# A nanobody against MJ0448, substitution by substitution

Our starting design was a nanobody that sat across several loops and helices of MJ0448, an uncharacterized protein from Methanocaldococcus jannaschii. Nothing here was measured: the structures and effects on binding were a prediction model's guesses, presumably sensible ones.

Target sequence: MIKILVDNTAYKKFFAQHGFSALIEINNKRILFDAGQNSITLRENLRLFNEKEGFDYIVLSHGHYDHCDGLKYVIENDLINGKVIAHKDAFLDKYAGNRYIGIDEEIKEYLLKKADLEIIEEPYKIDKDIIVSGYVPREYEYEMEEFQCIKDGKRVKDEVNDDMFLIAKGILITGCSHSGIINVVEYGKKLSEIKGVLGGFHLVGVSDNYLNRIVDYFKSQDFWIMPMHCTGFKALTKLSQLNNFVYGHVGKIIGI

Starting nanobody: QVQLVESGGGMVQPGGSLRLSCAASGFEFDDYWMSWVRRAPGKGPEWVSVISWSGGSTSYADSVEGRFTISRDNAKNTLYLQMNSLKPEDTALYYCARDETWHESGFDYWGQGTQVTVSS

The two are predicted to dock like this:
């Protein structure tokens, strides 16, 4: 079972916020994929789902605060029962232009110093049905927002090498797809058969030519798509016309 | 009811200093990233600085880096902006803003602002 905990769109009683989080429950494991932007939204949506238990795994899709800073709630309430899985670049100081967009320093310090942190670059199996991608190869052309980070004391281009996804029983879950959504899906196909793709496709602000290519790509696929979060309204209006489109929001439950 | 009340503006000569304060109420202040935004005469809003919820992560626009320091006191629900080496170009109405998203001008609440005027 997959529950959408944080997204820019919410159903009825749930709270919307810019960010992403999903709860995955299979094989007696509770996995939190991202935590959204803040404590109050994650806390209240968990309460509305009547979700009280801690998490056996936490997976960080990448090191932006709208995916990670909801961990404030998780940390302060001792809800980490096992491992935190991330790429090492999730912990870099990250910027959009001059604006810091990385993980809050207190959360970063906790994860690096106190959490049971599993740093990965290669595919990581949680069990037979659950794979975390690690680094996503960039084999297909894509458009990405220009980001920066600090490496070795220098401000450099951030390719967001920490962008990762999770597959649970053929359902691919992505945070923002900063690797390019085609790269995410095509690498996912190498790791598992794909039945559905959900999360942020990061199509806000992309060229019309690239967006049309994405629409054509998904039109030819035999799995469903649930684009959310950073996908963008213009992209949603085009993707929603596809036969395999599913409307996503906070409060959505996906059977698996 | 979210309320953000800025104070500490005024007139100052070039090279001077001011400290702005923002009193926050009606929400869990320590759960939100906060920004300072300014509006110069005849111009649109310009982002100045951001601070993470803990205060441990900050950044600044190029035009103010090295001169301005953002800080917060979560026990007092107060945001600060220390402005040093002020220039005539810093003349603006300064707003305290609650941050929602870094995309597409993501401020969901802000105050009435406090006027800063830098002139001889």
């Amino acid at each position: 079972m997959i529950k959408i905990l944080v997204d820019n769109t919410a159903y009825k009683k749930f709270f919307a916020q810019h960010g992403f989080s999903a709860l995955i429950e299979i094989n007696n494991k509770r996995i939190l994929f991202d935590a959204g932007q803040n404590s109050i939204t994650l806390r209240e949506n968990l309460r509305l789902f009547n979700e009280k238990e801690g998490f056996d795994y936490i997976v960080l899709s990448h090191g932006h605060y709208d995916h990670c800073d909801g961990l404030k709630y998780v940390i302060e309430n001792d809800l980490i029962n096992g491992k935190v899985i991330a790429h090492k670049d999730a912990f870099l100081d990250k910027y959009a232009g001059n604006r810091y967009i990385g993980i809050d320093e207190e959360i970063k310090e906790y994860l690096l110093k106190k959490a049971d942190l599993e740093i990965i670059e290669e595919p990581y199996k949680i069990d037979k049905d659950i794979i975390v991608s690690g680094y996503v190869p960039r084999e297909y052309e894509y458009e990405m927002e220009e980001f920066q980070c600090i490496k070795d004391g220098k401000r450099v281009k951030d390719e967001v090498n920490d962008d990762m996804f999770l597959i649970a029983k053929g359902i691919l879950i992505t945070g923002c797809s900063h690797s390019g959504i085609i790269n995410v899906v095509e690498y996912g196909k190498k790791l598992s058969e794909i039945k559905g793709v959900l999360g942020g496709f990061h199509l806000v602000g992309v060229s019309d030519n690239y967006l049309n290519r994405i629409v054509d790509y998904f039109k030819s696929q035999d799995f469903w798509i649930m684009p959310m979060h950073c996908t963008g309204f213009k992209a949603l209006t085009k993707l929603s016309q596809l036969n395999n489109f599913v409307y996503g929001h906070v409060g959505k439950i996906i059977g698996i | 009811q979210v309320q953000l009340v800025e104070s500490g503006g005024g007139m100052v000569q070039p090279g001077g200093s001011l400290r702005l304060s923002c009193a926050a109420s009606g929400f869990e202040f320590d759960d939100y990233w906060m920004s300072w935004v300014r509006r110069a005469p005849g111009k649109g809003p310009e982002w100045v600085s951001v601070i993470s919820w803990s205060g441990g992560s900050t950044s600044y626009a190029d035009s103010v880096e090295g001169r301005f320091t953002i800080s917060r006191d979560n026990a007092k629900n107060t945001l600060y902006l220390q402005m040093n080496s002020l220039k005539p170009e810093d003349t603006a109405l300064y707003y305290c803003a609650r941050d929602e998203t870094w995309h597409e001008s993501g401020f969901d609440y802000w105050g009435q602002g406090t006027q800063v005027t830098v002139s001889s």

Numbering ran sequentially along each chain, without an antibody scheme. CDR1 brought acidic side chains to target R43 and K72, CDR2 lay against target D104 and its neighbours, and CDR3 reached target H18, Y65 and R99. Each trial altered the incumbent, the best binder so far.

## CDR1 and its neighbouring loops

Trial 1 was W33K+V50R+H103Y. Binder W33 had rested on target Y65 and Y100 and hydrogen-bonded to target D69, V50 had touched target R99, and H103 had bonded to target E145. The variant ranked far lower and was dropped, with no reliable pose. New positive charges near target R99 may have hurt, but no substitution was isolated.

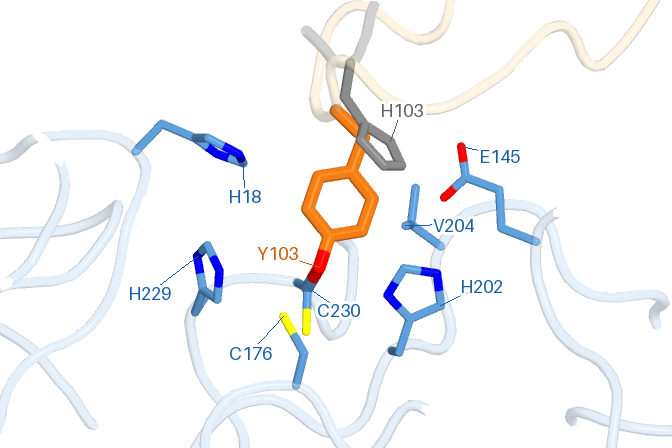
H103Y near target H18, E145 and V204, with the old side chain gray, the new one orange and target residues blue. Each close-up shows one of several predicted models, with close polar atoms joined by dashes; the text goes by what most predictions agree on, which may be fewer bonds.

Trial 2 made W33R+T58W+R98K. Besides W33 and its aromatic contacts, this changed binder T58, which grazed target Y100, and binder R98, which had no lasting partner. It was computed to be strongly unfavorable and discarded. The nanobody could not be placed confidently, leaving no contacts to explain why.

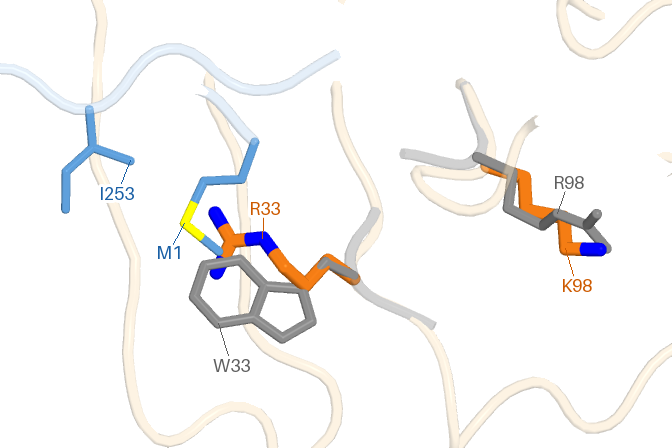
W33R and R98K with target M1 and I253, the old binder overlaid on the new pose.

In trial 3 came D31L+G55N+S59W. Binder D31 had bonded to the backbone of target S39 and I40 and paired with target K72. Binder G55 had skimmed target D104, and S59 had bonded to the backbone of target N98 and Y100. This ranked far lower, and the starting design stayed. The pose was uncertain, plausibly because greasy side chains had replaced small hydrogen-bonding ones.

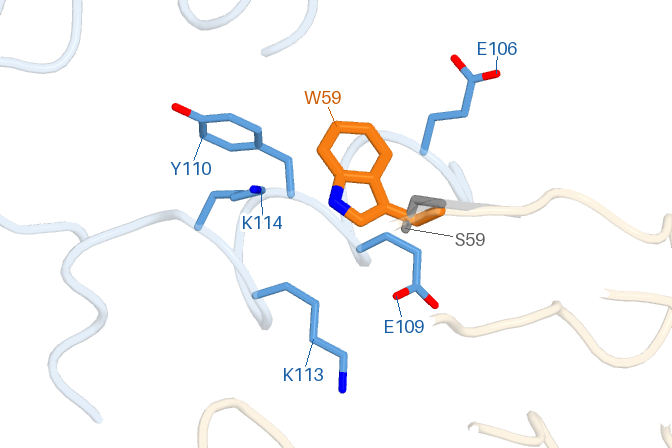
S59W with target E106, Y110 and K113, the old binder overlaid on the new pose.

Trial 4, D30Y+S57N, changed the binder aspartate paired with target K72 and the serine touching target Y100 and E105. The ranking hardly moved, and neither was kept. Binder Y30 leaned on target K72 and bonded to target E106, while N57 added hydrogen bonds. Binder D31 lost some contacts, perhaps cancelling the gains.

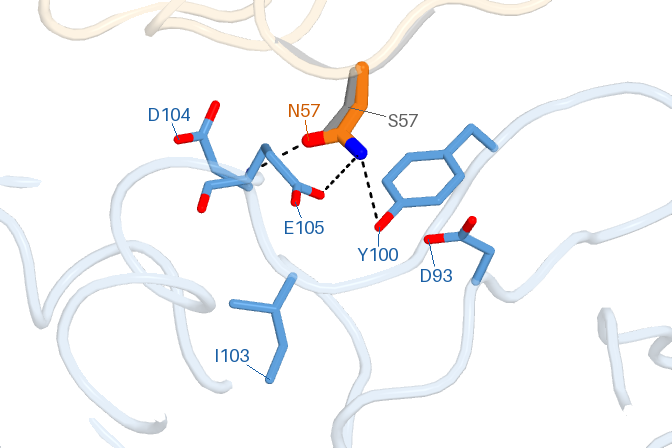
S57N beside target Y100, D104 and E105.

## Binder position 33 and CDR3

Trial 5 combined W33R+H103Y+F107Y. Binder W33 had touched target Y65, D69 and Y100, H103 had bonded to target E145, and F107 had lacked a steady contact. The combination ranked higher and became the incumbent. Binder R33 still lay on target Y65 and now bonded to target Y100's backbone, while Y103 met target H18 and V204. CDR3 also gained backbone hydrogen bonds. Arginine can both stack on a ring and donate hydrogen bonds, which may have suited this spot, though the credit was shared. Evidently arginine here did not always cause the failure seen in trial 2.

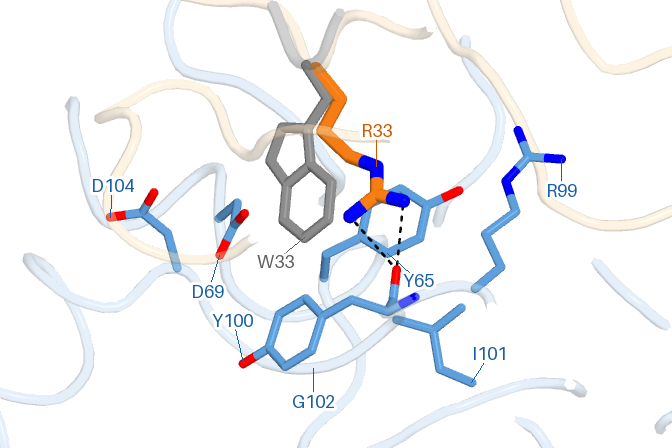
W33R among target Y65, D69, R99 and Y100.

Trial 6, R33M+E100S, replaced that arginine along with binder E100, which had bonded to target H18, Q37 and Y65. Computed to be very unfavorable, it was set aside. No dependable pose emerged, and lost side-chain hydrogen bonds at either position could have been responsible.

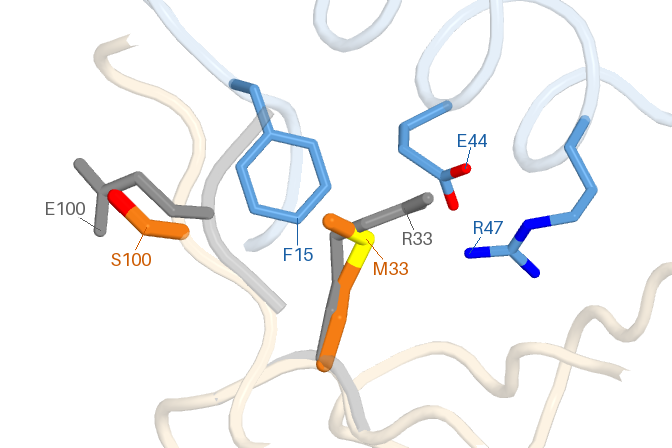
R33M and E100S with target F15, E44 and R47, the old binder overlaid on the new pose.

Trial 7 was T58F+Y103H+Y107F. Binder Y103 had lain against target H18 and V204, while T58 and Y107 had brushed target Y100 and R99, respectively. It probably ranked lower, so the incumbent stood. Binder H103 regained target E145 and F107 settled on target R99, perhaps without making up for the lost tyrosine packing.

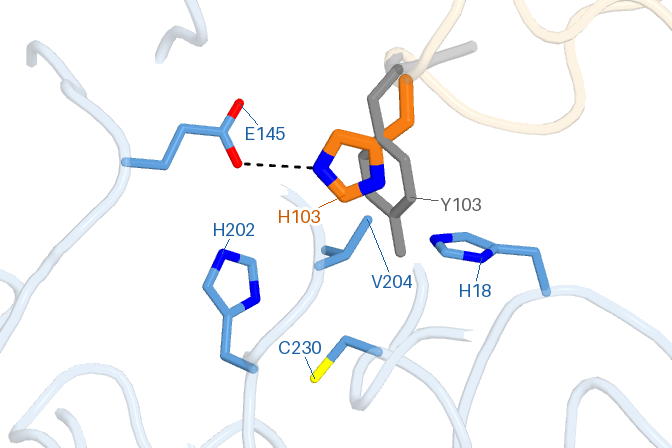
Y103H near target H18, E145 and V204.

Trial 8 made just T101V, where the binder's threonine had bonded to target H18 and, through its backbone, target R99. The substitution was computed to be slightly favorable and was kept. Valine lost both bonds but still touched target H18, suggesting that a small branched shape mattered more than the hydroxyl.

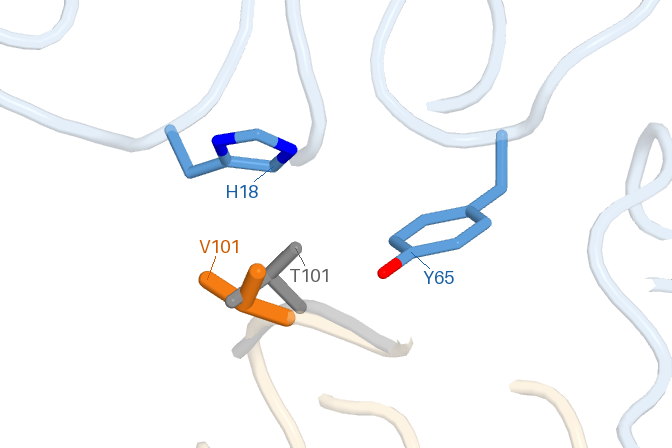
T101V beside target H18 and Y65.

## Across the loops and framework

Trial 9 brought D30W+D31T+S54N+Y107E. Both binder aspartates had paired with target K72, S54 had bonded to target D104, and Y107 by now bonded to target R99. The result ranked far lower and was dropped. It had no trustworthy pose, possibly because target K72 had lost both acidic partners.

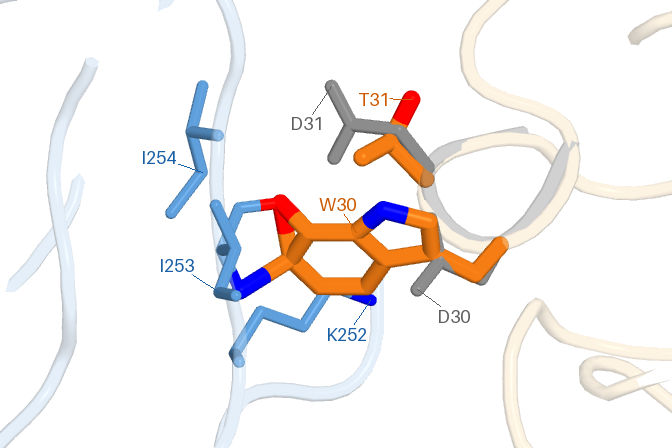
D31T and D30W with target K252, I253 and I254, the old binder overlaid on the new pose.

Trial 10 was T58F+E65Y+V101T+Y103H+Y107F. Binder T58 and E65 had made little or no contact, while the CDR3 residues had touched target H18, V204 and R99. Ranking slightly higher, this became the incumbent. Binder T101 recovered its hydrogen bonds, D31 gained one to target S39, and V50 met target R99. Only E65Y distinguished this sequence from trial 7, yet the new tyrosine found no steady partner, so its contacts did not explain the difference.

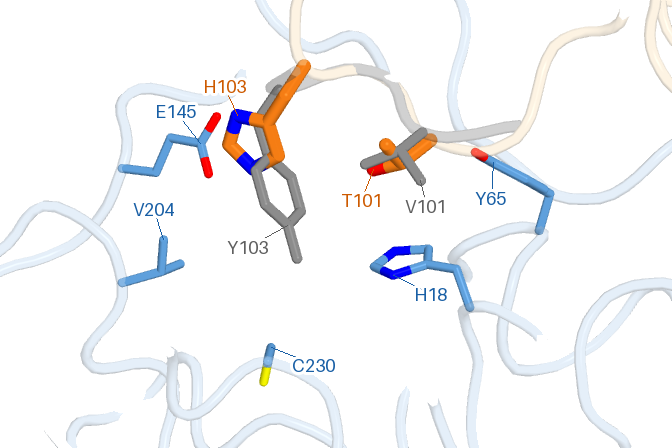
V101T and Y103H near target H18, Y65 and E145.

## Binder position 58 and the surrounding loops

Trial 11, F58Y+S105H, altered a binder ring that grazed target Y100 and a serine without steady contacts. It was computed to be about neutral and was not kept. Neither new residue engaged further. Elsewhere, binder E100 gained a bond to target Q17 while E28 lost its salt bridge to target R43, possibly an even trade.

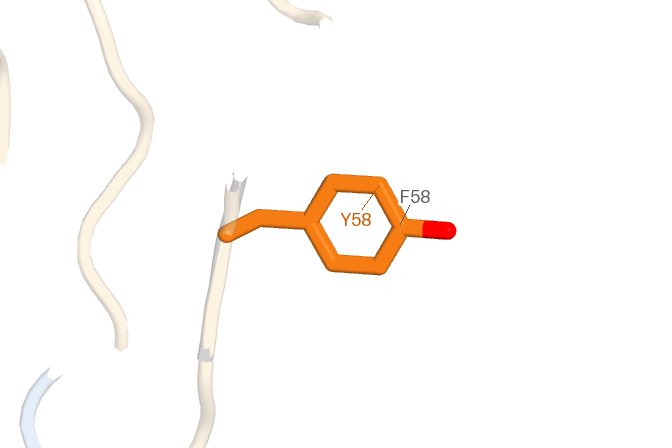
F58Y, with no target residue near enough to draw.

Trial 12 made E28Y+Y32H. Binder E28 had touched target I40 and paired with target R43, and Y32 had skimmed target Q17, N38 and I40. It ranked level with the incumbent, which stayed. Binder Y28 lay on target I40, where ring packing may have offset the lost salt bridge, and H32 only brushed target N38.

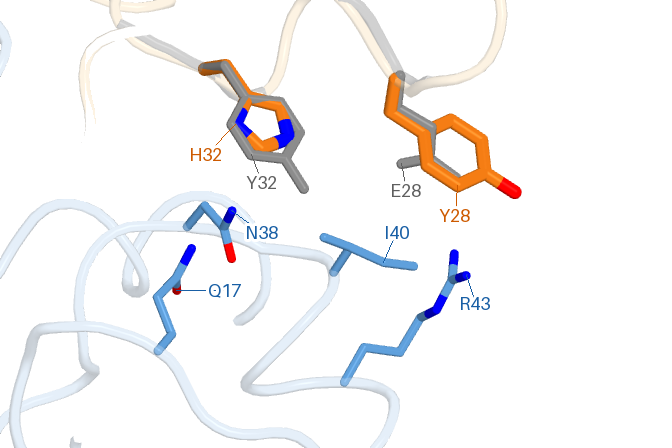
E28Y and Y32H near target N38, I40 and R43.

In trial 13, R33W+S59F, both old binder residues had bonded to target Y100's backbone, and S59 also to target N98's. The pair was computed to be strongly unfavorable and rejected, with no settled pose. Since the starting design had accommodated W33, suspicion fell on the bulky ring at binder position 59, echoing trial 3.

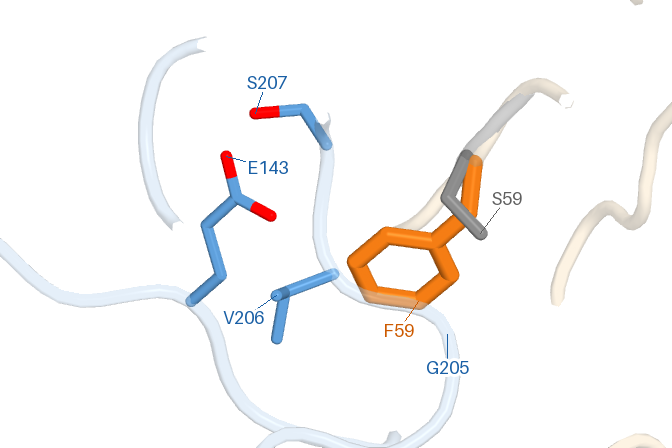
S59F with target E143, G205 and V206, the old binder overlaid on the new pose.

Trial 14 joined E28Y+Y32H+F58Y. Of the old binder residues, only E28 had made substantial contacts, with target I40 and R43. This variant ranked higher and took over as incumbent. Binder Y28 rested on target I40, while H32 and Y58 remained marginal. These substitutions had been neutral in other combinations, and the contacts did not reveal why they helped together.

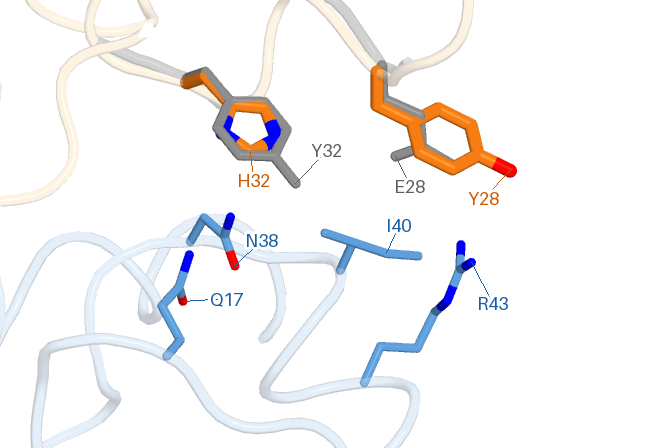
E28Y and Y32H beside target Q17, N38, I40 and R43.

## Binder positions 31 and 65

Trial 15 made D31L alone. The binder's aspartate had bonded to the backbone of target S39 and I40 and formed a salt bridge with target K72. Leucine ranked far lower and was discarded, with no credible pose. An aspartate can cap exposed backbone amides at the start of a helix, and losing that role along with the charge was the likely cause.

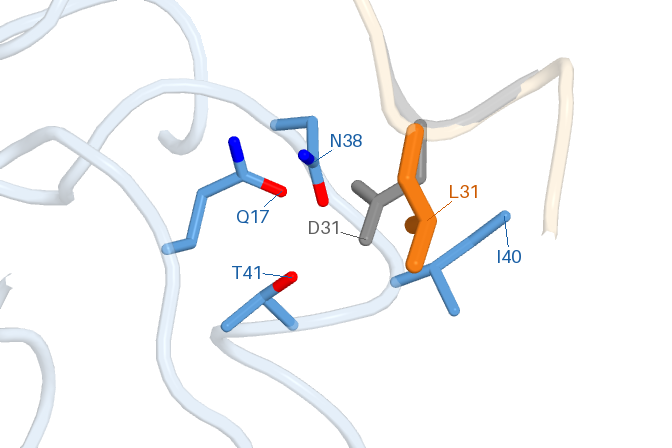
D31L with target Q17, N38 and I40, the old binder overlaid on the new pose.

Trial 16, Y65E, reverted a binder framework tyrosine that had no lasting contact. The ranking was essentially unchanged, so tyrosine stayed. Binder E65 grazed target N98 and Y60 gained a backbone bond to it, but this peripheral position seemed to matter little here.

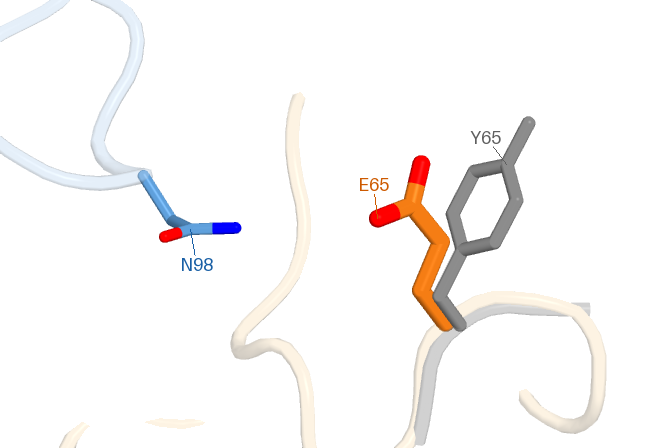
Y65E near target N98.

## The whole interface

The best design came from trial 14. It carried E28Y+Y32H+W33R+T58Y+E65Y, ranked far higher than the start, and had a confidently predicted interface.

Final nanobody: QVQLVESGGGMVQPGGSLRLSCAASGFYFDDHRMSWVRRAPGKGPEWVSVISWSGGSYSYADSVYGRFTISRDNAKNTLYLQMNSLKPEDTALYYCARDETWHESGFDYWGQGTQVTVSS

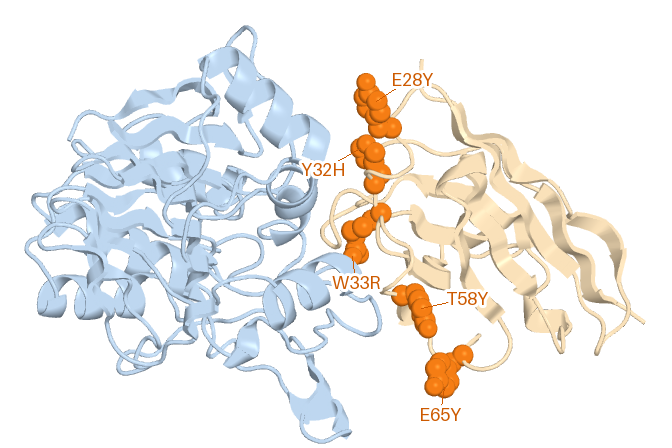
The final complex, with the target pale blue, the binder pale orange and side chains differing from the start as orange spheres.

So what did this target want from a binder? Most clearly, the predictions favored aspartate at binder position 31, facing target S39, I40 and K72. With less certainty, they favored arginine at 33, between target Y65 and Y100, and a small polar residue at 59 against the target's backbone. Binder position 101 accepted threonine or valine against target H18, and Y28, H32 and Y58 were favored as a set.

Other binder residues carried the modelled interface without being tested individually: S52 and S54 bonded to target D104, D99 paired with target R99, E100 held target H18, and W53 and W102 supplied broad aromatic packing.

The predictions argued against leucine at binder position 31. From combined substitutions only, they also warned against large rings at 59, removing both acids facing target K72, and giving up binder R33 and E100 together.